The target is a bacterial toxin of the HigB family, from a type II toxin-antitoxin system, and the binder is a 93-residue miniprotein. Nothing here has been assayed: the structures and all effects on binding are a model's predictions.

Target sequence: MHIVKQKTLTDFWTVHRRSEKPLKRWYKIVAESNYANFNDLRKTFPSADLVDGTWVVFDIGGNKYRLATVIHFNKGRVYIRAVMTHDEYDSADWKTWVGGQHHG

Starting design: QVFTEDEIEEIEYEGVDPYQENAKSKKLKKLAQKFLSYLEKGKSPKKLIKILKKMKKILGNDAKNFLFNLYRVVSMKKGANKELKKTLKELMQ

Predicted complex (target, then binder):
């Protein structure tokens, strides 16, 4: 899979240092893989969730972080949309970050 | 808005090693650690703003997402300083 917006990962782990190793591991696995669909991806990432039919959300570093993506399986591309703590994912309207981050 | 900018960015990043660190990223990491330590210790907003401005200078025009990560950390802190949050928002523009 081709991963887009990987600077989003580096910006996050520079602030959240403990996320660096698990995010790098996620990046390497996905960059070296080809997934035909979401069910195929879940064989590698059993805890991945499809949210609103739109976002693929990964558990990173156990229960500590969430990685929100959009995946175009037919093009083999993964777009990084947001990285956040578990608490931010549960308490924040992160979907407005993804959809509205260019609006302010 | 769709992912056209993301597709262009992918082409530009092809062949770049995302794990490679350089002097700029090492300096930014040290400043971020100092900022977070001062925030936890309750250091004055003036000291925190000085660190933010140093980090903004390093990041240049590509600072928005990084500073948003810091903004979220500050906003989760009880009694978060209003001037600090305002300065973060201004620097993200």
């Amino acid at each position: 899979m081709h991963i887009v917006k990987q600077k989003t990962l580096t910006d996050f782990w520079t602030v959240h240092r403990r996320s660096e190793k698990p995010l790098k591991r996620w990046y390497k696995i996905v960059a070296e893989s080809n997934y035909a669909n979401f069910n195929d991806l879940r064989k590698t990432f059993p805890s991945a969730d499809l949210v609103d039919g739109t976002w693929v959300v990964f558990d990173i570093g156990g229960n500590k972080y969430r990685l929100a993506t959009v995946i175009h399986f037919n093009k083999g591309r993964v777009y990084i949309r947001a990285v956040m703590t578990h608490d931010e994912y549960d308490s924040a309207d992160w979907k407005t970050w993804v959809g509205g981050q260019h609006h302010g | 808005q769709v992912f056209t900018e993301d597709e262009i960015e992918e082409i530009e990043y092809e062949g770049v090693d995302p794990y490679q660190e350089n002097a700029k990223s090492k300096k930014l990491k040290k400043l971020a650690q100092k900022f977070l330590s001062y925030l936890e210790k309750g250091k004055s907003p003036k000291k925190l703003i000085k660190i933010l401005k140093k980090m903004k200078k390093i990041l240049g025009n590509d600072a928005k997402n990084f500073l948003f990560n810091l903004y979220r950390v500050v906003s989760m802190k009880k009694g978060a300083n209003k001037e600090l949050k305002k300065t973060l928002k201004e620097l993200m523009q």

The starting design lays its second and fourth helices against a target helix bearing Asp11, Thr14 and Val15. Its fourth helix also reaches target Val83, Glu88 and Trp97, while a binder loop containing Pro18 and Tyr19 lies by target Lys24 and Tyr27. Every mutation is in the binder, and each mutant is compared with its parent, the best design up to that point.

## Mutant 1: p.Lys29Arg

Binder Lys29, in the second helix, forms a salt bridge with target Glu20. Checked in silico, p.Lys29Arg looks like an upgrade and is carried forward. Arg29 gives up the bridge and packs against target Arg17 despite their like charges. The pose shifts, with binder Gln33 gaining a hydrogen bond to the target Thr14 backbone and binder Tyr19 losing one to the target Lys28 backbone. These exchanges do not clearly explain the gain.

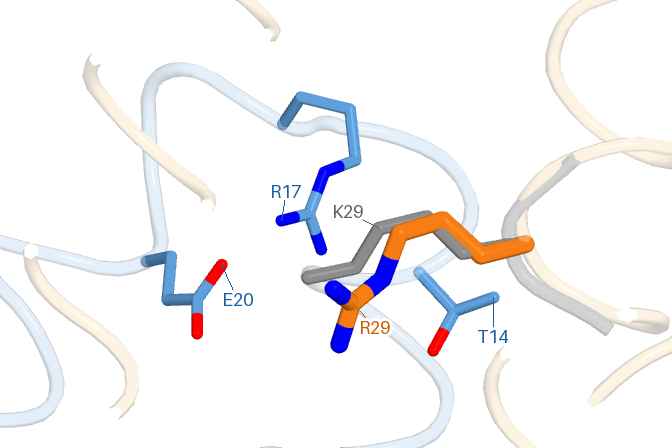
The p.Lys29Arg site with target Thr14, Arg17 and Glu20, showing the old side chain in gray, the new in orange and target residues in blue. Dashes in these pictures mark polar contacts in a single prediction; the discussion ignores those that don't recur across predictions.

## Mutant 2: p.Arg72Gln

Binder Arg72, in the fourth helix, hydrogen-bonds to the target Val83 backbone, pairs with Glu88 and packs against Trp97. In the model, p.Arg72Gln appears to impair binding severely. No reliable pose emerges. Glutamine is shorter and neutral, so it probably cannot span these partners or complement the acid.

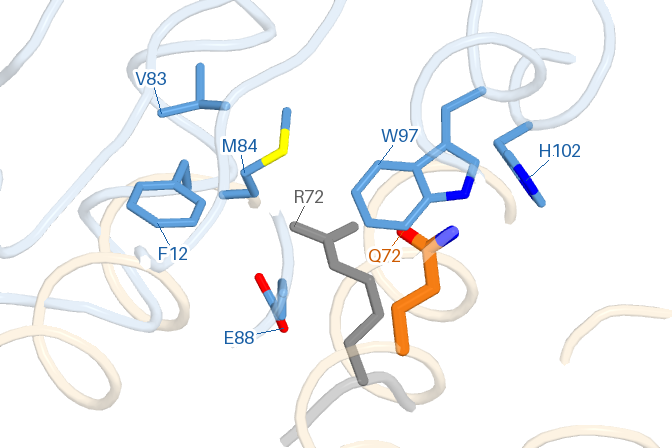
The p.Arg72Gln mutant laid onto the parent's pose, near target Val83, Glu88 and Trp97.

## Mutant 3: p.Val73Lys

Binder Val73, in the fourth helix, only grazes target Val15 and His16. Judged against the parent, the p.Val73Lys mutant's predicted hold is far looser. The complex cannot be placed with confidence. A long, charged side chain may fit poorly beside the nonpolar Val15.

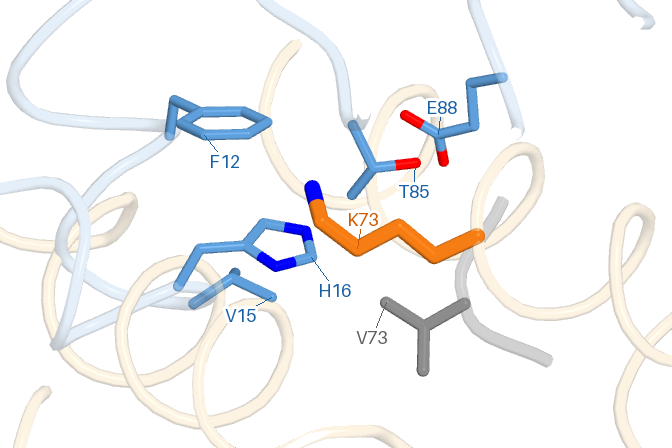
The p.Val73Lys mutant laid onto the parent's pose, near target Val15, His16 and Glu88.

## Mutant 4: p.Phe68Tyr

Binder Phe68, in the fourth helix, rests against target Trp97 and His102. For p.Phe68Tyr, the model expects binding to fall sharply. Tyr68 keeps only Trp97, and in the shifted pose binder Arg29 no longer packs on target Arg17, while binder Gln33 loses its hydrogen bond. The added hydroxyl seems hard to accommodate.

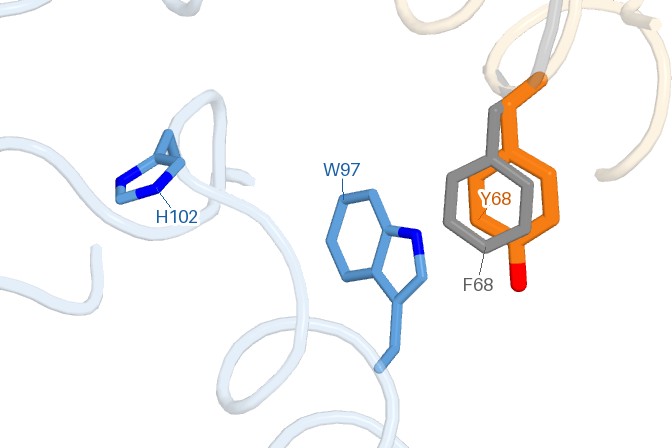
The p.Phe68Tyr site with target Trp97 and His102.

## Mutant 5: p.Gln33Met

Binder Gln33, in the second helix, bonds to the target Thr14 backbone and lies against Arg17. With p.Gln33Met included, the binder is predicted to track the parent closely, and the parent stays. Met33 keeps the packing without the bond. As the pose shifts, binder Pro18 meets target Gln6 and binder Tyr19 regains its bond to target Lys28, which may compensate.

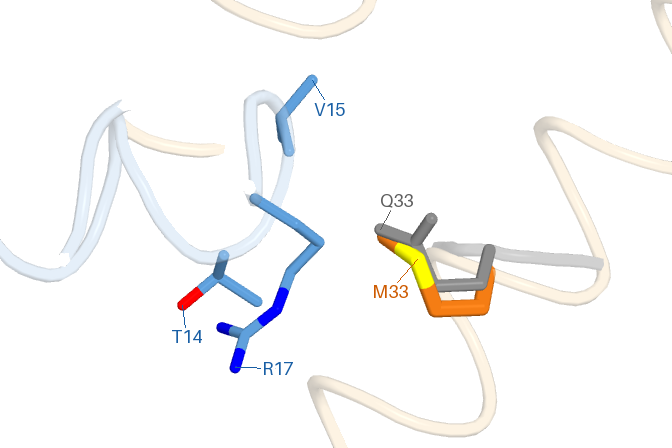
The p.Gln33Met site with target Thr14, Val15 and Arg17.

## Mutant 6: p.Ala32Val

Binder Ala32, in the second helix, makes slight contact with target Thr14. With the parent as the baseline, p.Ala32Val greatly lowers predicted affinity. Val32 does pack on Thr14, but the pose moves, binder Gln33 loses its contacts and binder Leu36 leaves target Val15. The branched side chain probably wedges the helices apart.

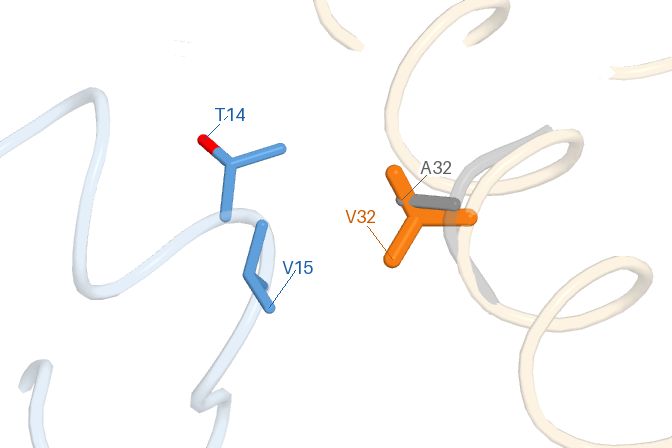
The p.Ala32Val site with target Thr14 and Val15.

## Mutant 7: p.Phe66Arg

Binder Phe66, in the fourth helix, covers target Asp11, Thr14 and Val15. In silico, p.Phe66Arg looks like a major downgrade. Arg66 forms a salt bridge with Asp11 but abandons Thr14 and Val15 and approaches the like-charged target Lys7. The pose shifts, and binder Asn65 loses its hydrogen bond to Asp11. An ion pair seems a poor substitute for broad nonpolar packing.

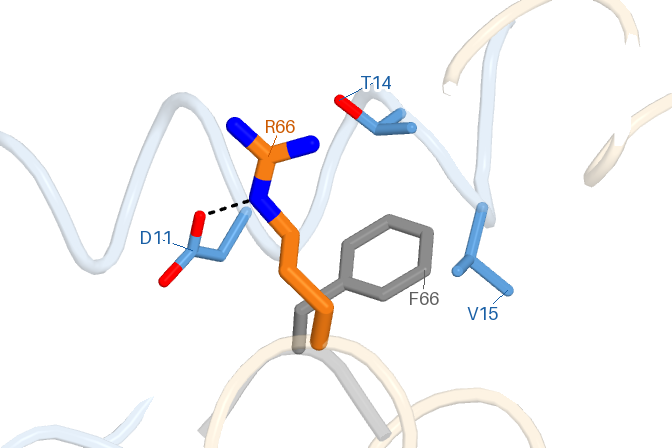
The p.Phe66Arg site with target Asp11, Thr14 and Val15.

## Mutant 8: p.Val73Ile

The parent's Val73 sits just within reach of target Val15 and His16. As modelled, p.Val73Ile appears to impair binding badly, and no dependable pose results. Isoleucine adds only a methylene and no charge, so taken with the lysine result, this suggests that the position lacks room.

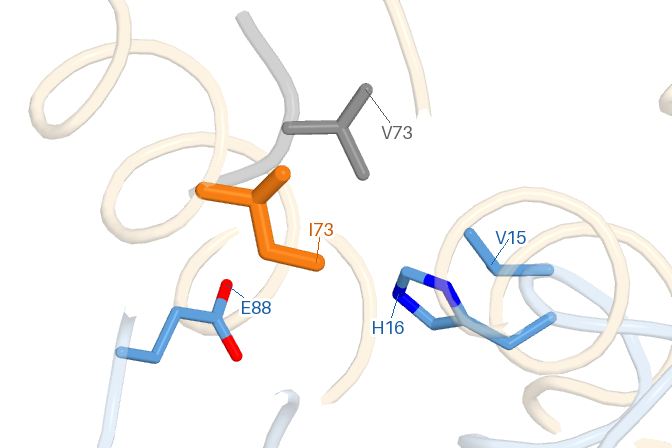
The p.Val73Ile mutant laid onto the parent's pose, near target Val15, His16 and Glu88.

## Mutant 9: p.Tyr19Phe and p.Lys64Arg

In the parent, loop residue Tyr19 touches target Thr10, and Lys64 of the fourth helix touches target His102. Against that parent, the double mutant's predicted hold is firmer, and both mutations are kept. Phe19 nestles among target Gln6, Thr10, Trp13, Lys24 and Tyr27, Arg64 moves to target Gln101, and binder Gln33 loses its contacts. Dropping the hydroxyl may let the ring settle into this partly aromatic patch, although neither mutation is tested alone.

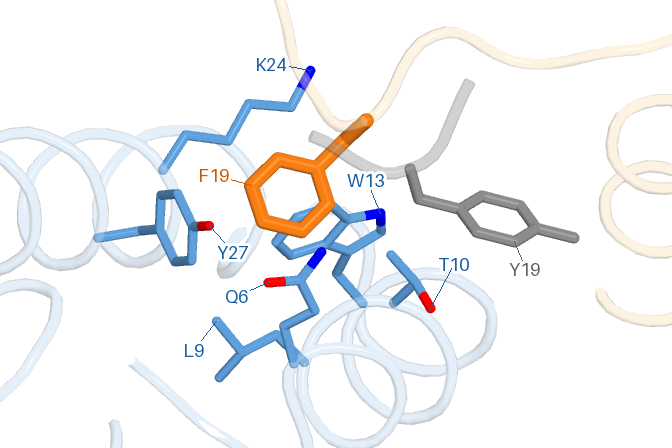
The p.Tyr19Phe site with target Gln6, Thr10, Trp13, Lys24 and Tyr27.

## Mutant 10: p.Phe66Asn

Binder Phe66 still spans target Asp11, Thr14 and Val15. For p.Phe66Asn, the model expects binding to fall. Asn66 offers only a hydrogen bond to Asp11, and binder Asp62 loses its salt bridge with target Lys7, though binder Gln33 gains bonds to the target backbone. As with arginine, polar contacts apparently cannot replace the ring.

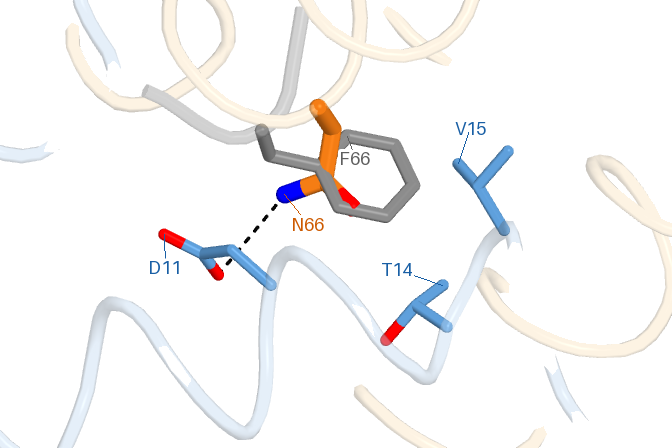
The p.Phe66Asn site with target Asp11, Thr14 and Val15.

## Mutant 11: p.Phe19Tyr and p.Leu70Asp

Binder Phe19 occupies the patch around target Trp13 and Tyr27, and Leu70, in the fourth helix, packs against target Val15. With both mutations included, the binder is predicted to underperform the parent by a wide margin. No trustworthy pose is found. Earlier designs docked with Tyr19, so a charge placed against Val15 is the likelier cause, but it is not isolated.

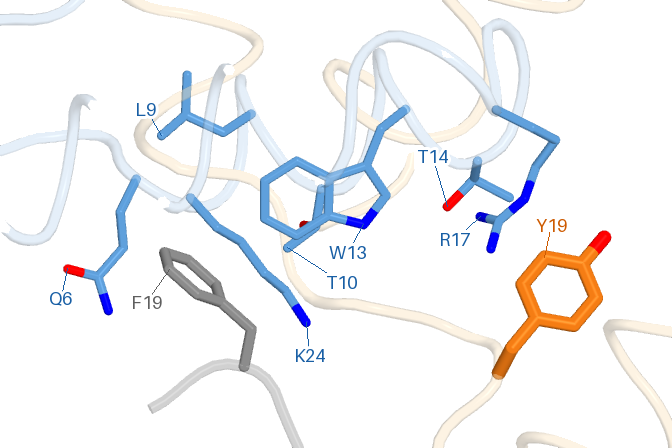
The p.Phe19Tyr site, with the mutant laid onto the parent's pose, near target Thr10, Trp13 and Lys24.

## Mutant 12: p.Arg29Lys

Binder Arg29 lies against target Arg17. Relative to the parent, p.Arg29Lys keeps predicted affinity at about baseline, and Arg29 stays. Lys29 also packs on Arg17 and restores the bridge to target Glu20, but binder Glu21 now nears that same acid. Binder Gln33 recovers its contacts. Arginine's earlier advantage thus seems to depend on context.

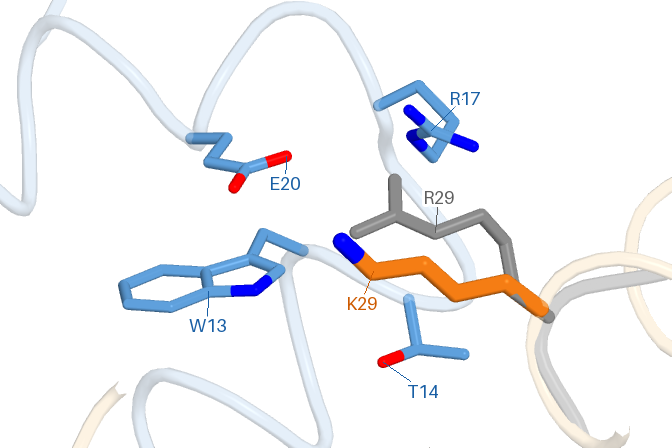
The p.Arg29Lys site with target Trp13, Thr14, Arg17 and Glu20.

## Mutant 13: p.Val2Thr and p.Arg72Leu

Binder Val2, in a loop, touches target Lys43, while binder Arg72 engages target Val83, Glu88 and Trp97. Checked in silico, the pair looks like a steep downgrade. The pose is left uncertain. Leucine can supply neither arginine's hydrogen bond nor its salt bridge, which fits the glutamine result, though Thr2 may contribute.

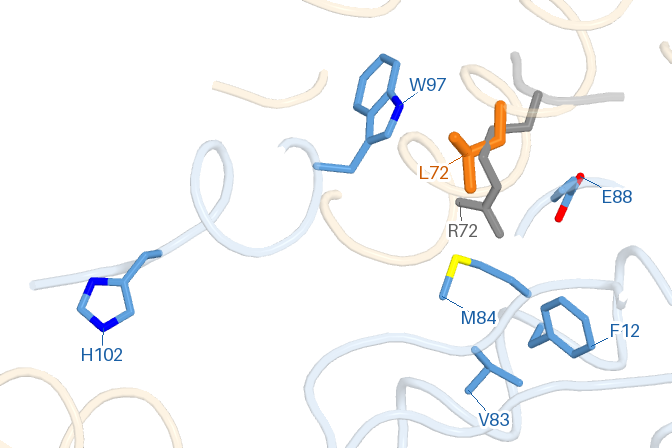
The p.Arg72Leu site with target Val83, Glu88 and Trp97.

## Mutant 14: p.Asn65Leu and p.Arg72Gln

Binder Asn65, in the fourth helix, bonds to target Asp11 and touches Gly100, and binder Arg72 links target Val83, Glu88 and Trp97. Together the mutations appear to impair modelled binding heavily. Leu65 packs on target Thr8 and Asp11 without bonding, and Gln72 merely touches Glu88. Since p.Arg72Gln alone was very costly in an earlier parent, it may account for the loss here.

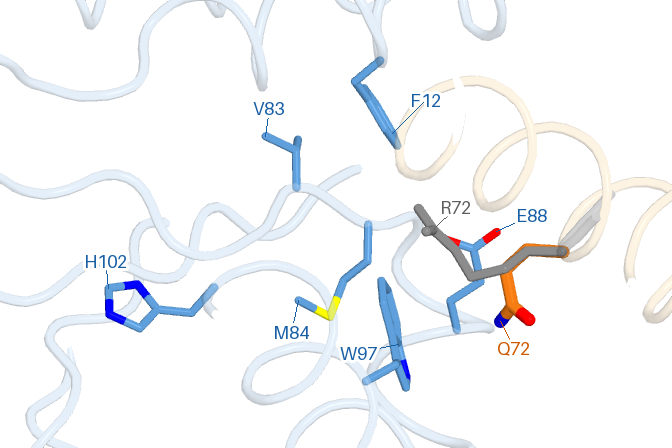
The p.Arg72Gln site with target Val83, Glu88 and Trp97.

## Mutant 15: p.Leu36Tyr

Binder Leu36, in the second helix, leans on target Val15. Judged against the parent, the p.Leu36Tyr mutant's computed hold is looser. Tyr36 keeps that contact and adds a hydrogen bond to the Val15 backbone, yet the pose shifts. The contacts do not explain the loss, though the ring's bulk may matter.

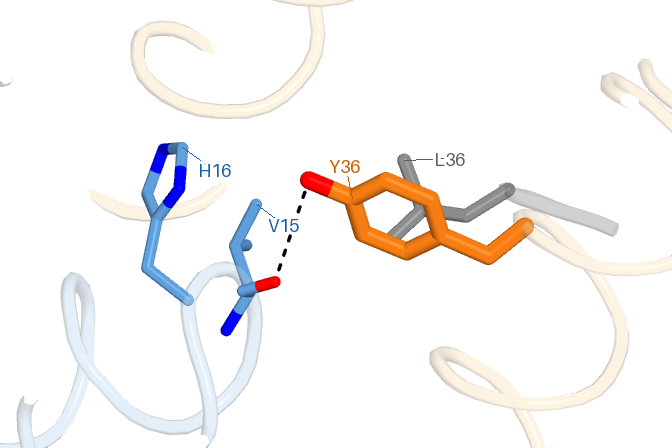
The p.Leu36Tyr site with target Val15 and His16.

## Mutant 16: p.Phe68Leu

Binder Phe68 packs against target Trp97 and His102. For p.Phe68Leu, the model expects binding to drop steeply, and it settles on no convincing pose. Leucine is nonpolar but lacks a flat aromatic face. Together with the tyrosine result, this suggests a close fit to the plain phenyl ring.

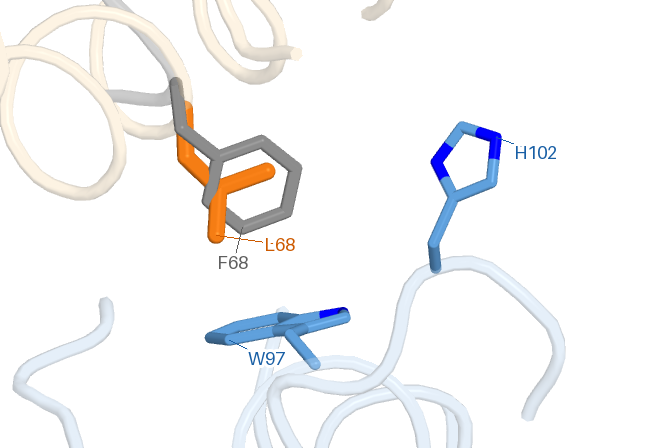
The p.Phe68Leu site with target Trp97 and His102.

## Mutant 17: p.Asn69Ile

Binder Asn69, in the fourth helix, bonds to the target Asp11 backbone and touches Phe12 and Val15. With p.Asn69Ile included, the binder is predicted to outbind the parent, and this mutant becomes the new parent. Ile69 trades the bond for packing on Asp11 while keeping Phe12 and Val15, and binder Gln33 regains its contacts. A hydrocarbon side chain probably suits these nonpolar neighbours better than an amide does.

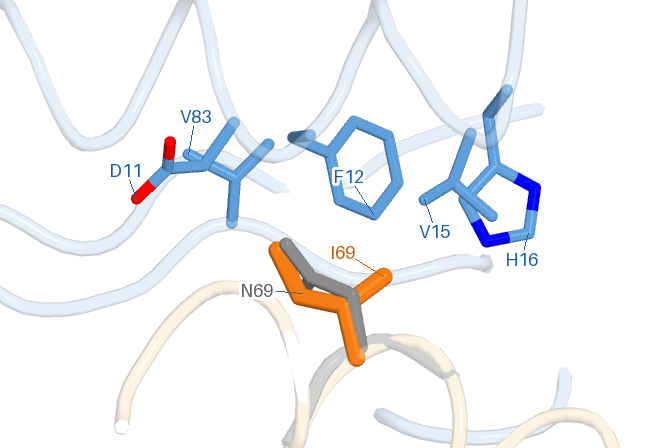
The p.Asn69Ile site with target Asp11, Phe12 and Val15.

## Mutant 18: p.Asp17Asn and p.Ala32Pro

Binder Asp17, in a loop, pairs with target Lys24, and binder Ala32 skims target Thr14. With the parent as the baseline, the pair lowers predicted affinity drastically. Asn17 only brushes target Gln6, and Pro32 brushes target Thr14 and Val15. In the shifted pose, binder Leu28 and Arg29 lose their packing on the target, despite some new contacts elsewhere. The lost salt bridge, distortion of the helix by proline, or both could be responsible.

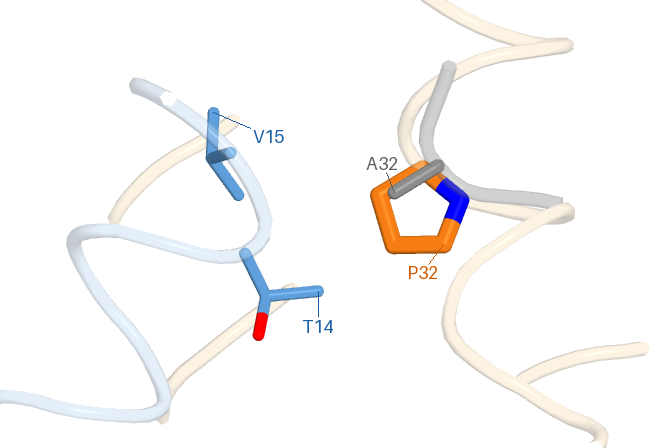
The p.Ala32Pro site with target Thr14 and Val15.

## Mutant 19: p.Ile11Trp

Binder Ile11, in a loop, touches target Lys28. In silico, p.Ile11Trp looks like a wash and is not adopted. Trp11 packs on target Lys24 and Arg25 and bonds through its backbone to target Lys21, while binder Glu9 and Tyr13 also gain contacts. Contacts with such flexible, charged residues may be worth little.

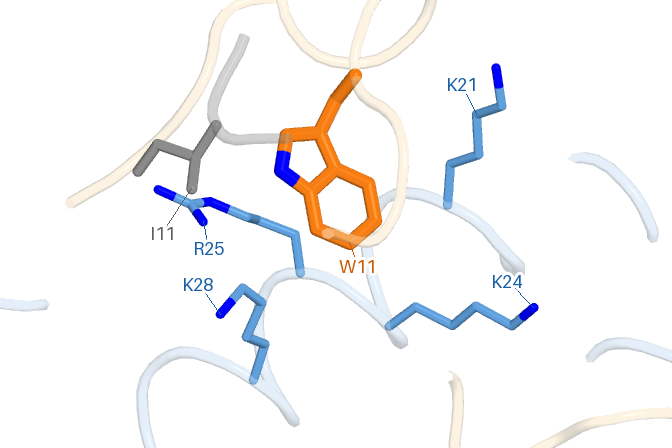
The p.Ile11Trp site, with the parent laid onto the new pose, near target Lys21, Lys24, Arg25 and Lys28.

## Final design and the target's preferences

The best design is mutant 17, carrying p.Tyr19Phe, p.Lys29Arg, p.Lys64Arg and p.Asn69Ile. It is predicted to bind far better than the starting design, through a confidently modelled interface.

Final sequence: QVFTEDEIEEIEYEGVDPFQENAKSKKLRKLAQKFLSYLEKGKSPKKLIKILKKMKKILGNDARNFLFILYRVVSMKKGANKELKKTLKELMQ

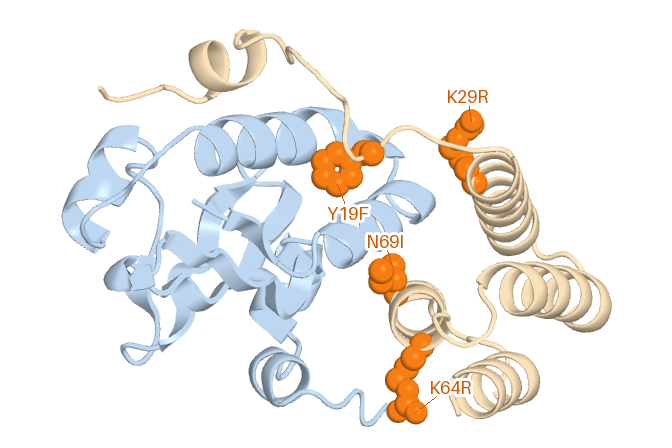
The final complex, with the target in pale blue, the binder in pale orange and side chains that differ from the start as orange spheres.

The predictions favor nonpolar cover over target Phe12, Thr14 and Val15, supplied by binder Phe66 and Ile69 with Leu36 and Leu70 alongside. They also favor arginine at binder position 72, reaching target Glu88 and the Val83 backbone, and phenylalanine at 68 against target Trp97. Binder Phe19 appears to suit the patch at target Trp13 and Tyr27, although its benefit is not separated from that of Arg64. The final design also keeps polar links from binder Asp17, Asp62 and Asn65 to target Lys24, Lys7 and Asp11, respectively.

Binder positions 11, 29 and 33 tolerate some variation. The predictions argue against enlarging binder Ala32, Leu36 or Val73, replacing Phe68 or Arg72, or trading the nonpolar packing near target Val15 for a salt bridge or hydrogen bond.